Substitutions in a nanobody directed at Piscirickettsia 4a-hydroxytetrahydrobiopterin dehydratase

The target is 4a-hydroxytetrahydrobiopterin dehydratase from Piscirickettsia: MKLNQEHIQAALAKLPSWQQEGDKITRTIRFPLYLDGIRFVTQLAEHAEQVQHHPDLAIHWCNIKIDLSTHDVDGISQKDFDMAKYIESALAKVL

The starting binder is a 113-residue nanobody (VHH): EVQLVESGGGVVQPGGSLRLSCVASRITIGDNVMAWYRQTPGNQRDWLATILTSGTTLYADSVKGRFTVSRDNAKNTVYLQMNSLRPEDTALYYCRDVSYPYWGQGTLVTVSS

The two are predicted to dock like this:
Amino acid sequence: MKLNQEHIQAALAKLPSWQQEGDKITRTIRFPLYLDGIRFVTQLAEHAEQVQHHPDLAIHWCNIKIDLSTHDVDGISQKDFDMAKYIESALAKVL
Amino acid sequence: EVQLVESGGGVVQPGGSLRLSCVASRITIGDNVMAWYRQTPGNQRDWLATILTSGTTLYADSVKGRFTVSRDNAKNTVYLQMNSLRPEDTALYYCRDVSYPYWGQGTLVTVSS
């Protein structure tokens, strides 16, 4: 279900490393080593397959940009925020 | 560009109270979702409280019942009333317009005996 703007902003308040870009939420992460980022993406990809919700990823050396949106509602849904919370929890274990 | 200036920090004993202020320019705080955060060295910023455009308030479990967010639209100011302060509340405190990606310098709160 597509979230309205007020709910998006309330959820983003709880995720200060994330910001809204149009119909998606985004975060960029700089990893200390290139392979740290690749390992993280592999772990993220396994989770994404399990929950059947897949981030868009851009990898530029040690910098990884993660974009989350829900295409079948043309916007941002709770699935995007659930994935962002997972990403934050996983990052806390490796950064 | 949006500018938010936090103030009201200081040194206080455990159990004490402080009121933080966040004065905004180039936005109308009543038209925006505003939030308070804190940060200790070496850690990410923690969300504390949000005030929605409707005036509805939300709180992190760690501060619920002790902290109150409010606003004064005439002064374009958001407040954080902090009661029953504990040593673990020692941090640099920030306010933020949730839609805007910039952070100010913050205001330091030190809770120590």

The site centers on a target helix carrying Glu6, Gln9, Ala10, Leu12, Ala13 and Lys14, and continues through a loop containing Pro16 to Gln19. Initially, binder Val33 (CDR1) rests on target Gln9, binder Leu52 (CDR2) on Glu6 and Ala10, and binder Val98 (CDR3) on Gln9, Leu12 and Ala13. Framework residues Tyr37, Trp47 and Trp103 together cover target Ala13, Lys14 and Pro16. Numbering is sequential along each chain and follows no antibody scheme.

All structures and binding outcomes here are computed predictions, and none is an experimental measurement. Each variant is compared with the parent sequence, meaning the best design up to that point.

Variant 1 has leucine in place of Ala35 and isoleucine in place of Thr50, and ranks far worse. Both original residues lightly touch target Ala13. No reliable complex is predicted for the variant, possibly because larger side chains do not fit against the helix.

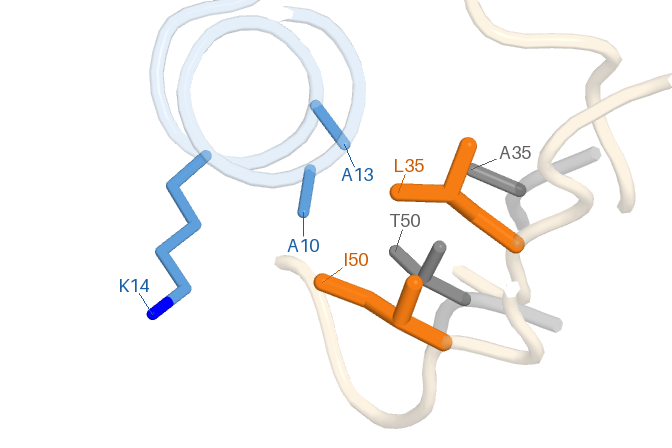
Leucine in place of Ala35 and isoleucine in place of Thr50 near target Ala10, Ala13 and Lys14, with old side chains gray, new ones orange and target residues blue. Here and below, any dashes link polar atoms that lie close in one sampled model; only those that persist from model to model count as bonds in the text.

With tryptophan in place of Ala35 and asparagine in place of Pro101, variant 2 shows a large decrease in predicted affinity. In the parent sequence, these positions graze target Ala13 and Gln19, respectively. The new contacts are uncertain, but an indole ring may overfill the space of a methyl group.

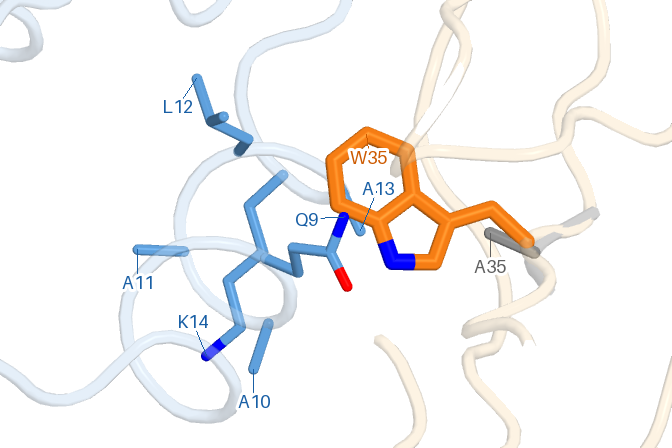
Tryptophan in place of Ala35, overlaid on the parent pose beside target Gln9 through Lys14.

Variant 3 carries phenylalanine in place of Leu52 and leucine in place of Ser99, a pair expected to reduce affinity greatly. Binder Leu52 lies against target Glu6 and Ala10, while binder Ser99 just reaches Gln9. The variant cannot be placed with confidence, and the added nonpolar bulk may suit this largely polar end of the helix poorly.

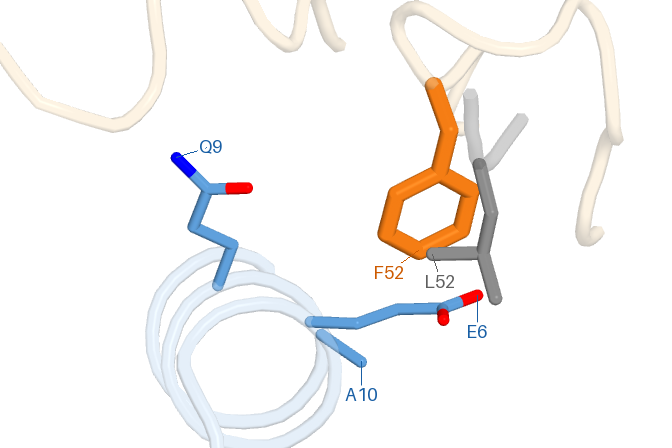
Phenylalanine in place of Leu52, with target Glu6, Gln9 and Ala10.

In variant 4, isoleucine replaces Val33 and lysine replaces Pro101. Predicted affinity decreases sharply. The valine packs against target Gln9 and the proline skims target Gln19, but without a dependable new structure, contacts do not explain the loss.

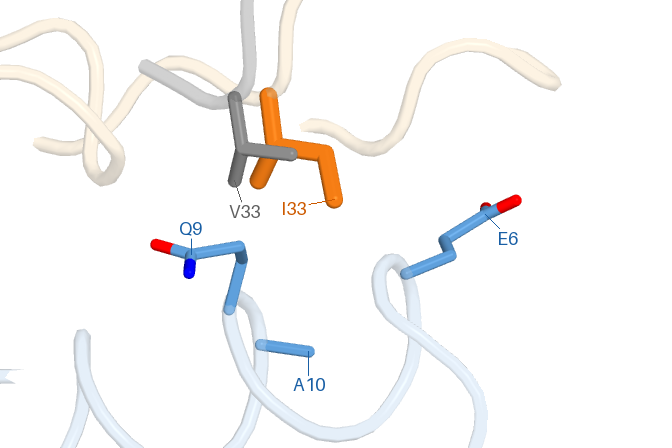
Isoleucine in place of Val33, with target Glu6, Gln9 and Ala10.

Variant 5 combines tryptophan in place of Ala35 with tyrosine in place of Pro101 and ranks far worse. Light contacts with target Ala13 and Gln19 give way to an unresolved binding mode. The tryptophan shared with variant 2 is a plausible cause, although it is not tested alone.

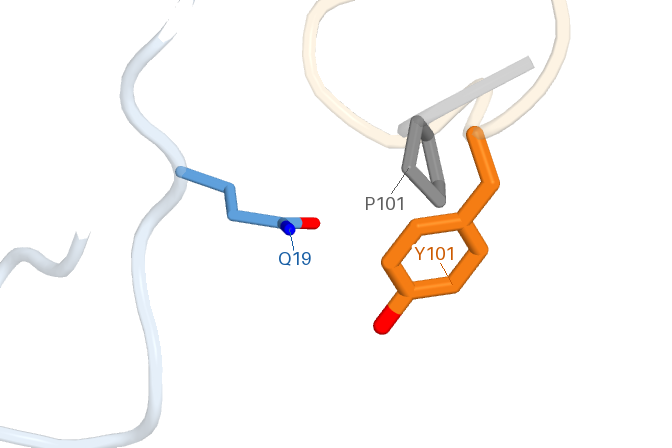
Tyrosine in place of Pro101, overlaid on the parent pose beside target Gln19.

Isoleucine in place of Ala35 and tyrosine in place of Thr53, in variant 6, are expected to reduce affinity substantially. The original residues make only glancing contact with target Ala13 and Glu6, respectively, and the variant has no well-defined pose. Crowding at binder position 35 would again fit the result.

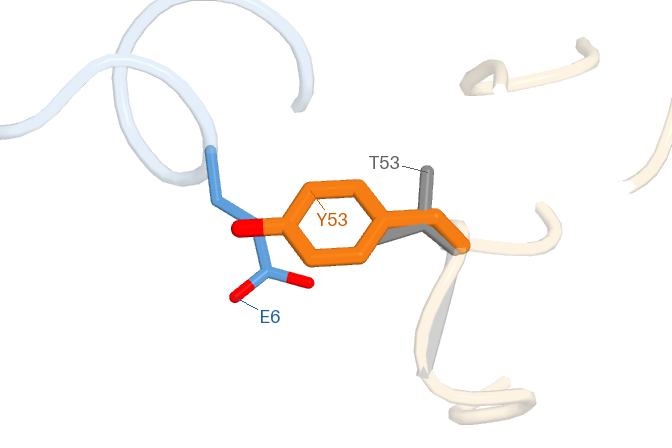
Tyrosine in place of Thr53, overlaid on the parent pose beside target Glu6.

Variant 7, with tyrosine in place of Val98 and threonine in place of Pro101, ranks far worse. No trustworthy complex emerges. The patch of target Gln9, Leu12 and Ala13 under the valine may not accommodate a rigid ring, though the substitution near target Gln19 could also contribute.

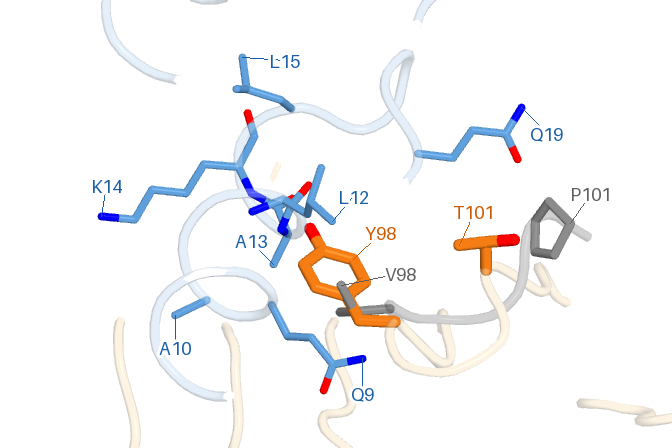
Tyrosine in place of Val98 and threonine in place of Pro101, overlaid on the parent pose near target Gln9, Leu12, Ala13 and Gln19.

Variant 8 has lysine in place of Asp31 and methionine in place of Val98, and predicted affinity increases. Neither residue at binder position 31 touches the target consistently. Methionine covers target Gln9, Leu12 and Ala13 as valine does, and its flexible chain may fit them more closely, but the two substitutions are not separated. Binder Val33 and Thr53 gain packing against target Glu6, and the Thr53 backbone hydrogen-bonds to it, while binder Leu52 loses contact with target Ala10. This variant becomes the parent sequence.

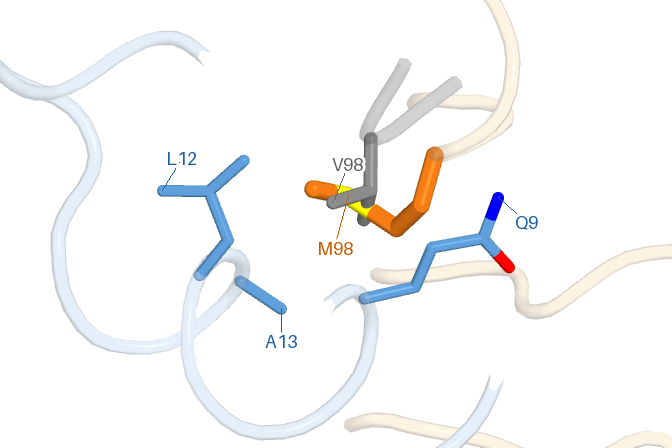
Methionine in place of Val98, with target Gln9, Leu12 and Ala13.

With tyrosine in place of Thr50 and histidine in place of Met98, variant 9 ranks far worse. Both outgoing residues face target Ala13, and the methionine also covers Gln9 and Leu12. The new arrangement is uncertain, but rings bearing polar groups may be a poor match for this small nonpolar surface.

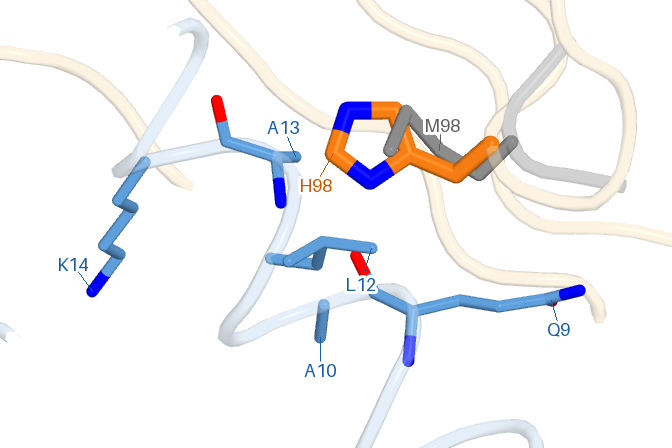
Histidine in place of Met98, overlaid on the parent pose near target Gln9, Leu12 and Ala13.

Variant 10 introduces glutamate in place of Ser54 and glutamine in place of Ser99. Predicted affinity decreases steeply. In the parent sequence, Ser54 borders target Glu6, and Ser99 now hydrogen-bonds to target Gln9. Glutamate might repel Glu6 and glutamine might be too long to keep that bond, although no reliable pose is available to check either idea.

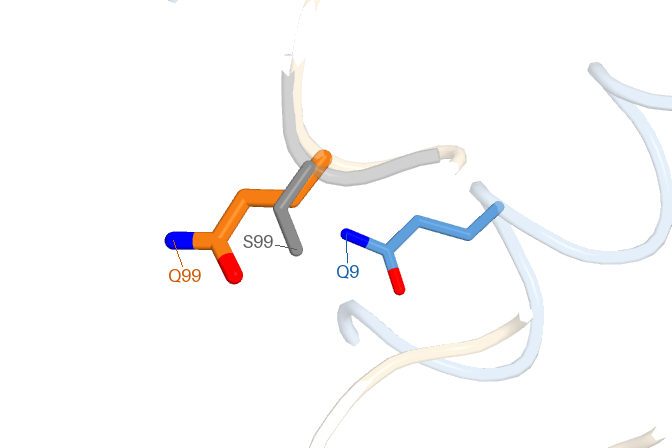
Glutamine in place of Ser99, overlaid on the parent pose beside target Gln9.

Threonine in place of Val33 and glutamate in place of Leu58, in variant 11, are expected to enhance affinity. Threonine, similar to valine in shape, keeps the packing on target Gln9 and adds a hydrogen bond to it. Glutamate forms a salt bridge with target Lys14, which leucine hardly reaches. Either gain could account for the result. Binder Leu52 also regains target Ala10, and binder Ser54 bonds to target Glu6 through its backbone and side chain. Meanwhile, binder Thr53 loses its packing and backbone bond to Glu6, and framework Gln44 loses a hydrogen bond to target Ser17. Both substitutions are carried forward.

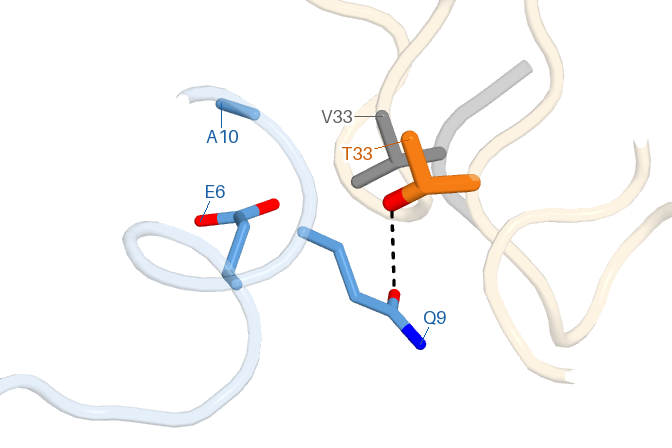
Threonine in place of Val33, with target Glu6, Gln9 and Ala10.

Variant 12 carries tyrosine in place of Thr33 and leucine in place of Met98, and ranks far worse. Its position on the target is unresolved. Tyrosine is probably too long to reproduce the threonine's bond to target Gln9, and branched leucine may fit target Leu12 and Ala13 differently from methionine.

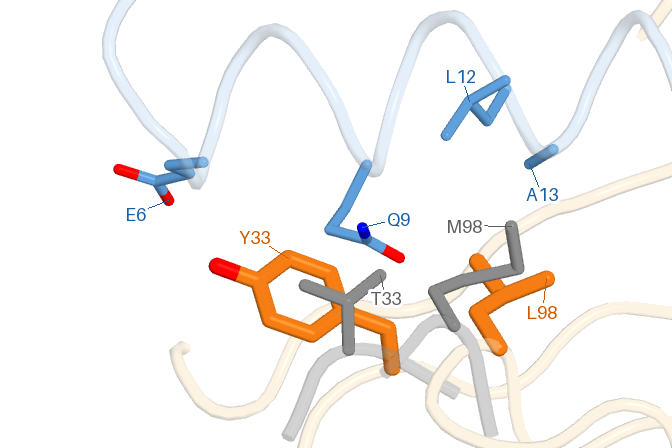
Leucine in place of Met98 and tyrosine in place of Thr33, with target Glu6, Gln9, Leu12 and Ala13.

In variant 13, tryptophan replaces Leu52 and serine replaces Thr53, and predicted affinity decreases. Tryptophan keeps the packing on target Glu6 and Ala10 and extends to His7. Serine retains the hydrogen bond that threonine makes to target Glu6 and adds one from its backbone, while framework Gln44 regains target Ser17. However, binder Thr33 loses its hold on target Gln9, and the binder's Ser54 side chain releases Glu6. These losses may outweigh the added contacts.

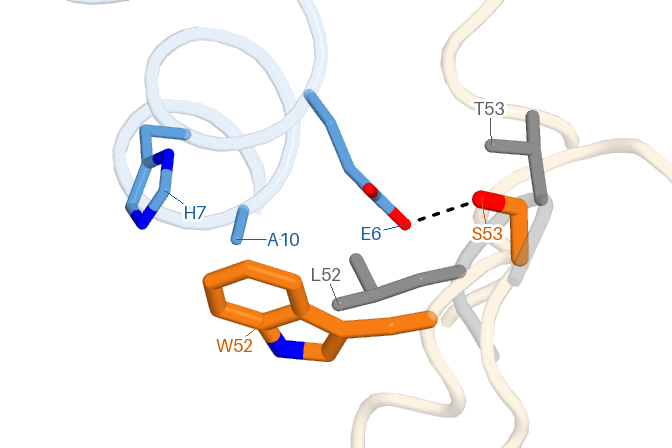
Tryptophan in place of Leu52 and serine in place of Thr53, with target Glu6, His7 and Ala10.

Variant 14 pairs arginine in place of Leu52 with aspartate in place of Glu58, which is expected to reduce affinity greatly. No convincing complex is predicted. Although opposite in charge to target Glu6, arginine may not reproduce leucine's packing there and on Ala10, and aspartate may be too short to bridge to target Lys14.

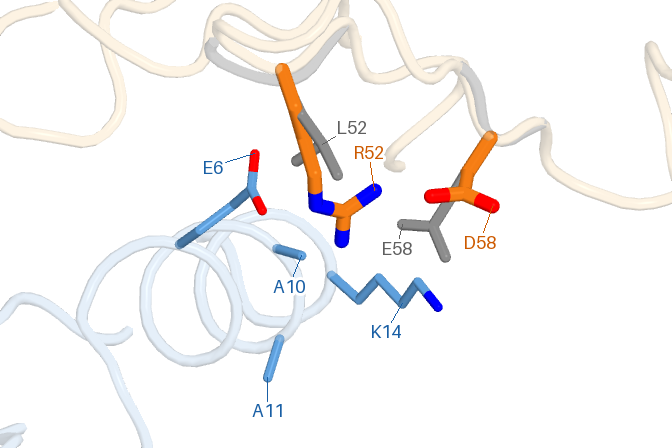
Arginine in place of Leu52 and aspartate in place of Glu58, overlaid on the parent pose near target Glu6, Ala10 and Lys14.

With valine in place of both Thr33 and Met98, variant 15 ranks worse. These starting residues preserve the packing on target Gln9, Leu12 and Ala13, but position 33 now bonds to Gln9 through its backbone instead of a hydroxyl. Binder Ser54 loses its bonds to target Glu6 and binder Leu52 leaves target Ala10, although binder Thr53 gains a backbone bond to Glu6. Since binder Lys31 and Glu58 remain, at least one of Thr33 and Met98 appears to contribute.

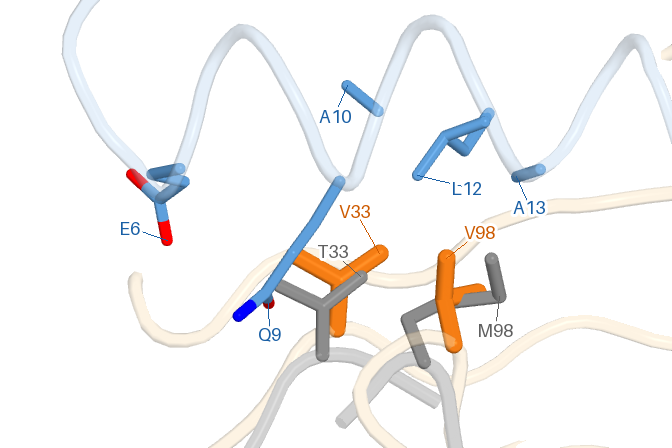
Valine in place of Met98 and Thr33, near target Glu6, Gln9, Leu12 and Ala13.

Variant 16 has threonine in place of Ser99 and asparagine in place of Pro101, and ranks better. Threonine preserves the hydrogen bond to target Gln9. Asparagine, with its polar amide, hydrogen-bonds to target Gln19, which proline only brushes, while framework Trp103 loses its packing on target Pro16. The new bond is a plausible source of the gain, though it is not isolated. The same asparagine occurs in variant 2, casting further suspicion on the tryptophan there. Both substitutions enter the parent sequence.

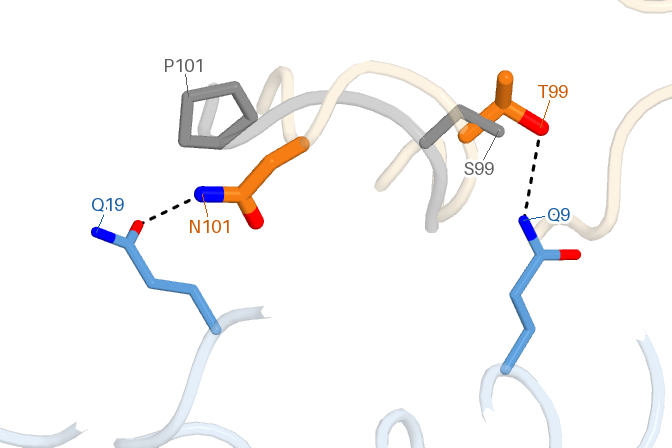
Threonine in place of Ser99 and asparagine in place of Pro101, with target Gln9 and Gln19.

Asparagine in place of Thr53 and lysine in place of Ser54, in variant 17, leave predicted affinity about unchanged. Both positions exchange hydrogen bonds to target Glu6 for marginal contact, so the contacts do not explain the even result. Longer-range attraction between lysine and Glu6 might compensate. The parent sequence is retained.

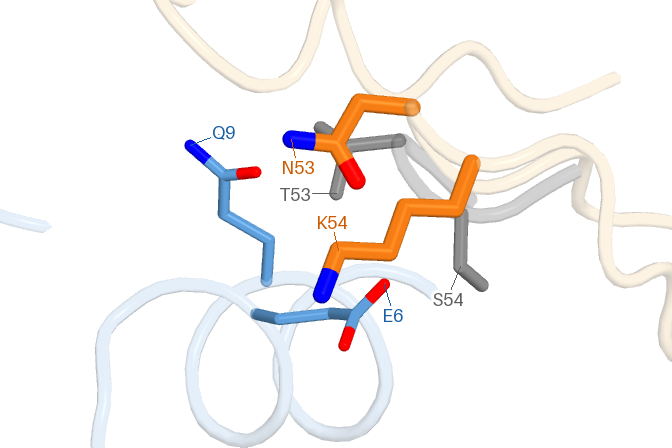
Asparagine in place of Thr53 and lysine in place of Ser54, with target Glu6 and Gln9.

The best design overall is variant 16, which ranks far better than the start and has a confidently predicted interface. It carries the new residues Lys31, Thr33, Glu58, Met98, Thr99 and Asn101: EVQLVESGGGVVQPGGSLRLSCVASRITIGKNTMAWYRQTPGNQRDWLATILTSGTTEYADSVKGRFTVSRDNAKNTVYLQMNSLRPEDTALYYCRDMTYNYWGQGTLVTVSS

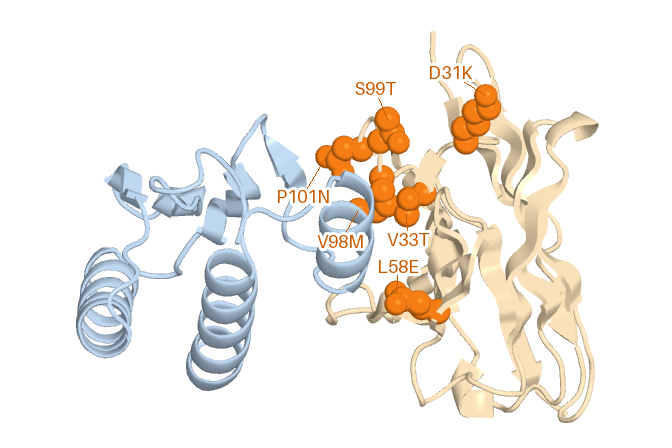
The final complex, with the target pale blue, the binder pale orange and side chains that differ from the start as orange spheres.

For this target, the predictions favor a closely fitted nonpolar center surrounded by polar partners. At the center, flexible binder Met98 covers target Gln9, Leu12 and Ala13. Aromatic framework residues Tyr37 and Trp47, which are never varied, also pack around target Ala13, with Tyr37 bonding to its backbone. Binder Leu52 supplies aliphatic packing on target Glu6 and Ala10.

Around this center, the favored binder has small hydroxyl side chains at 33 and 99 for target Gln9, glutamate at 58 for target Lys14, and asparagine at 101 for target Gln19. Its Arg96 bonds to the backbone of target Trp18. Hydroxyls at binder positions 53 and 54 engage target Glu6 but appear replaceable.

Because substitutions come in pairs, individual preferences remain inferences. With that limit, the predictions favor avoiding larger residues at binder positions 35 and 50, rings at 33, 52 and 98, long side chains at 99, and an acidic residue facing target Glu6.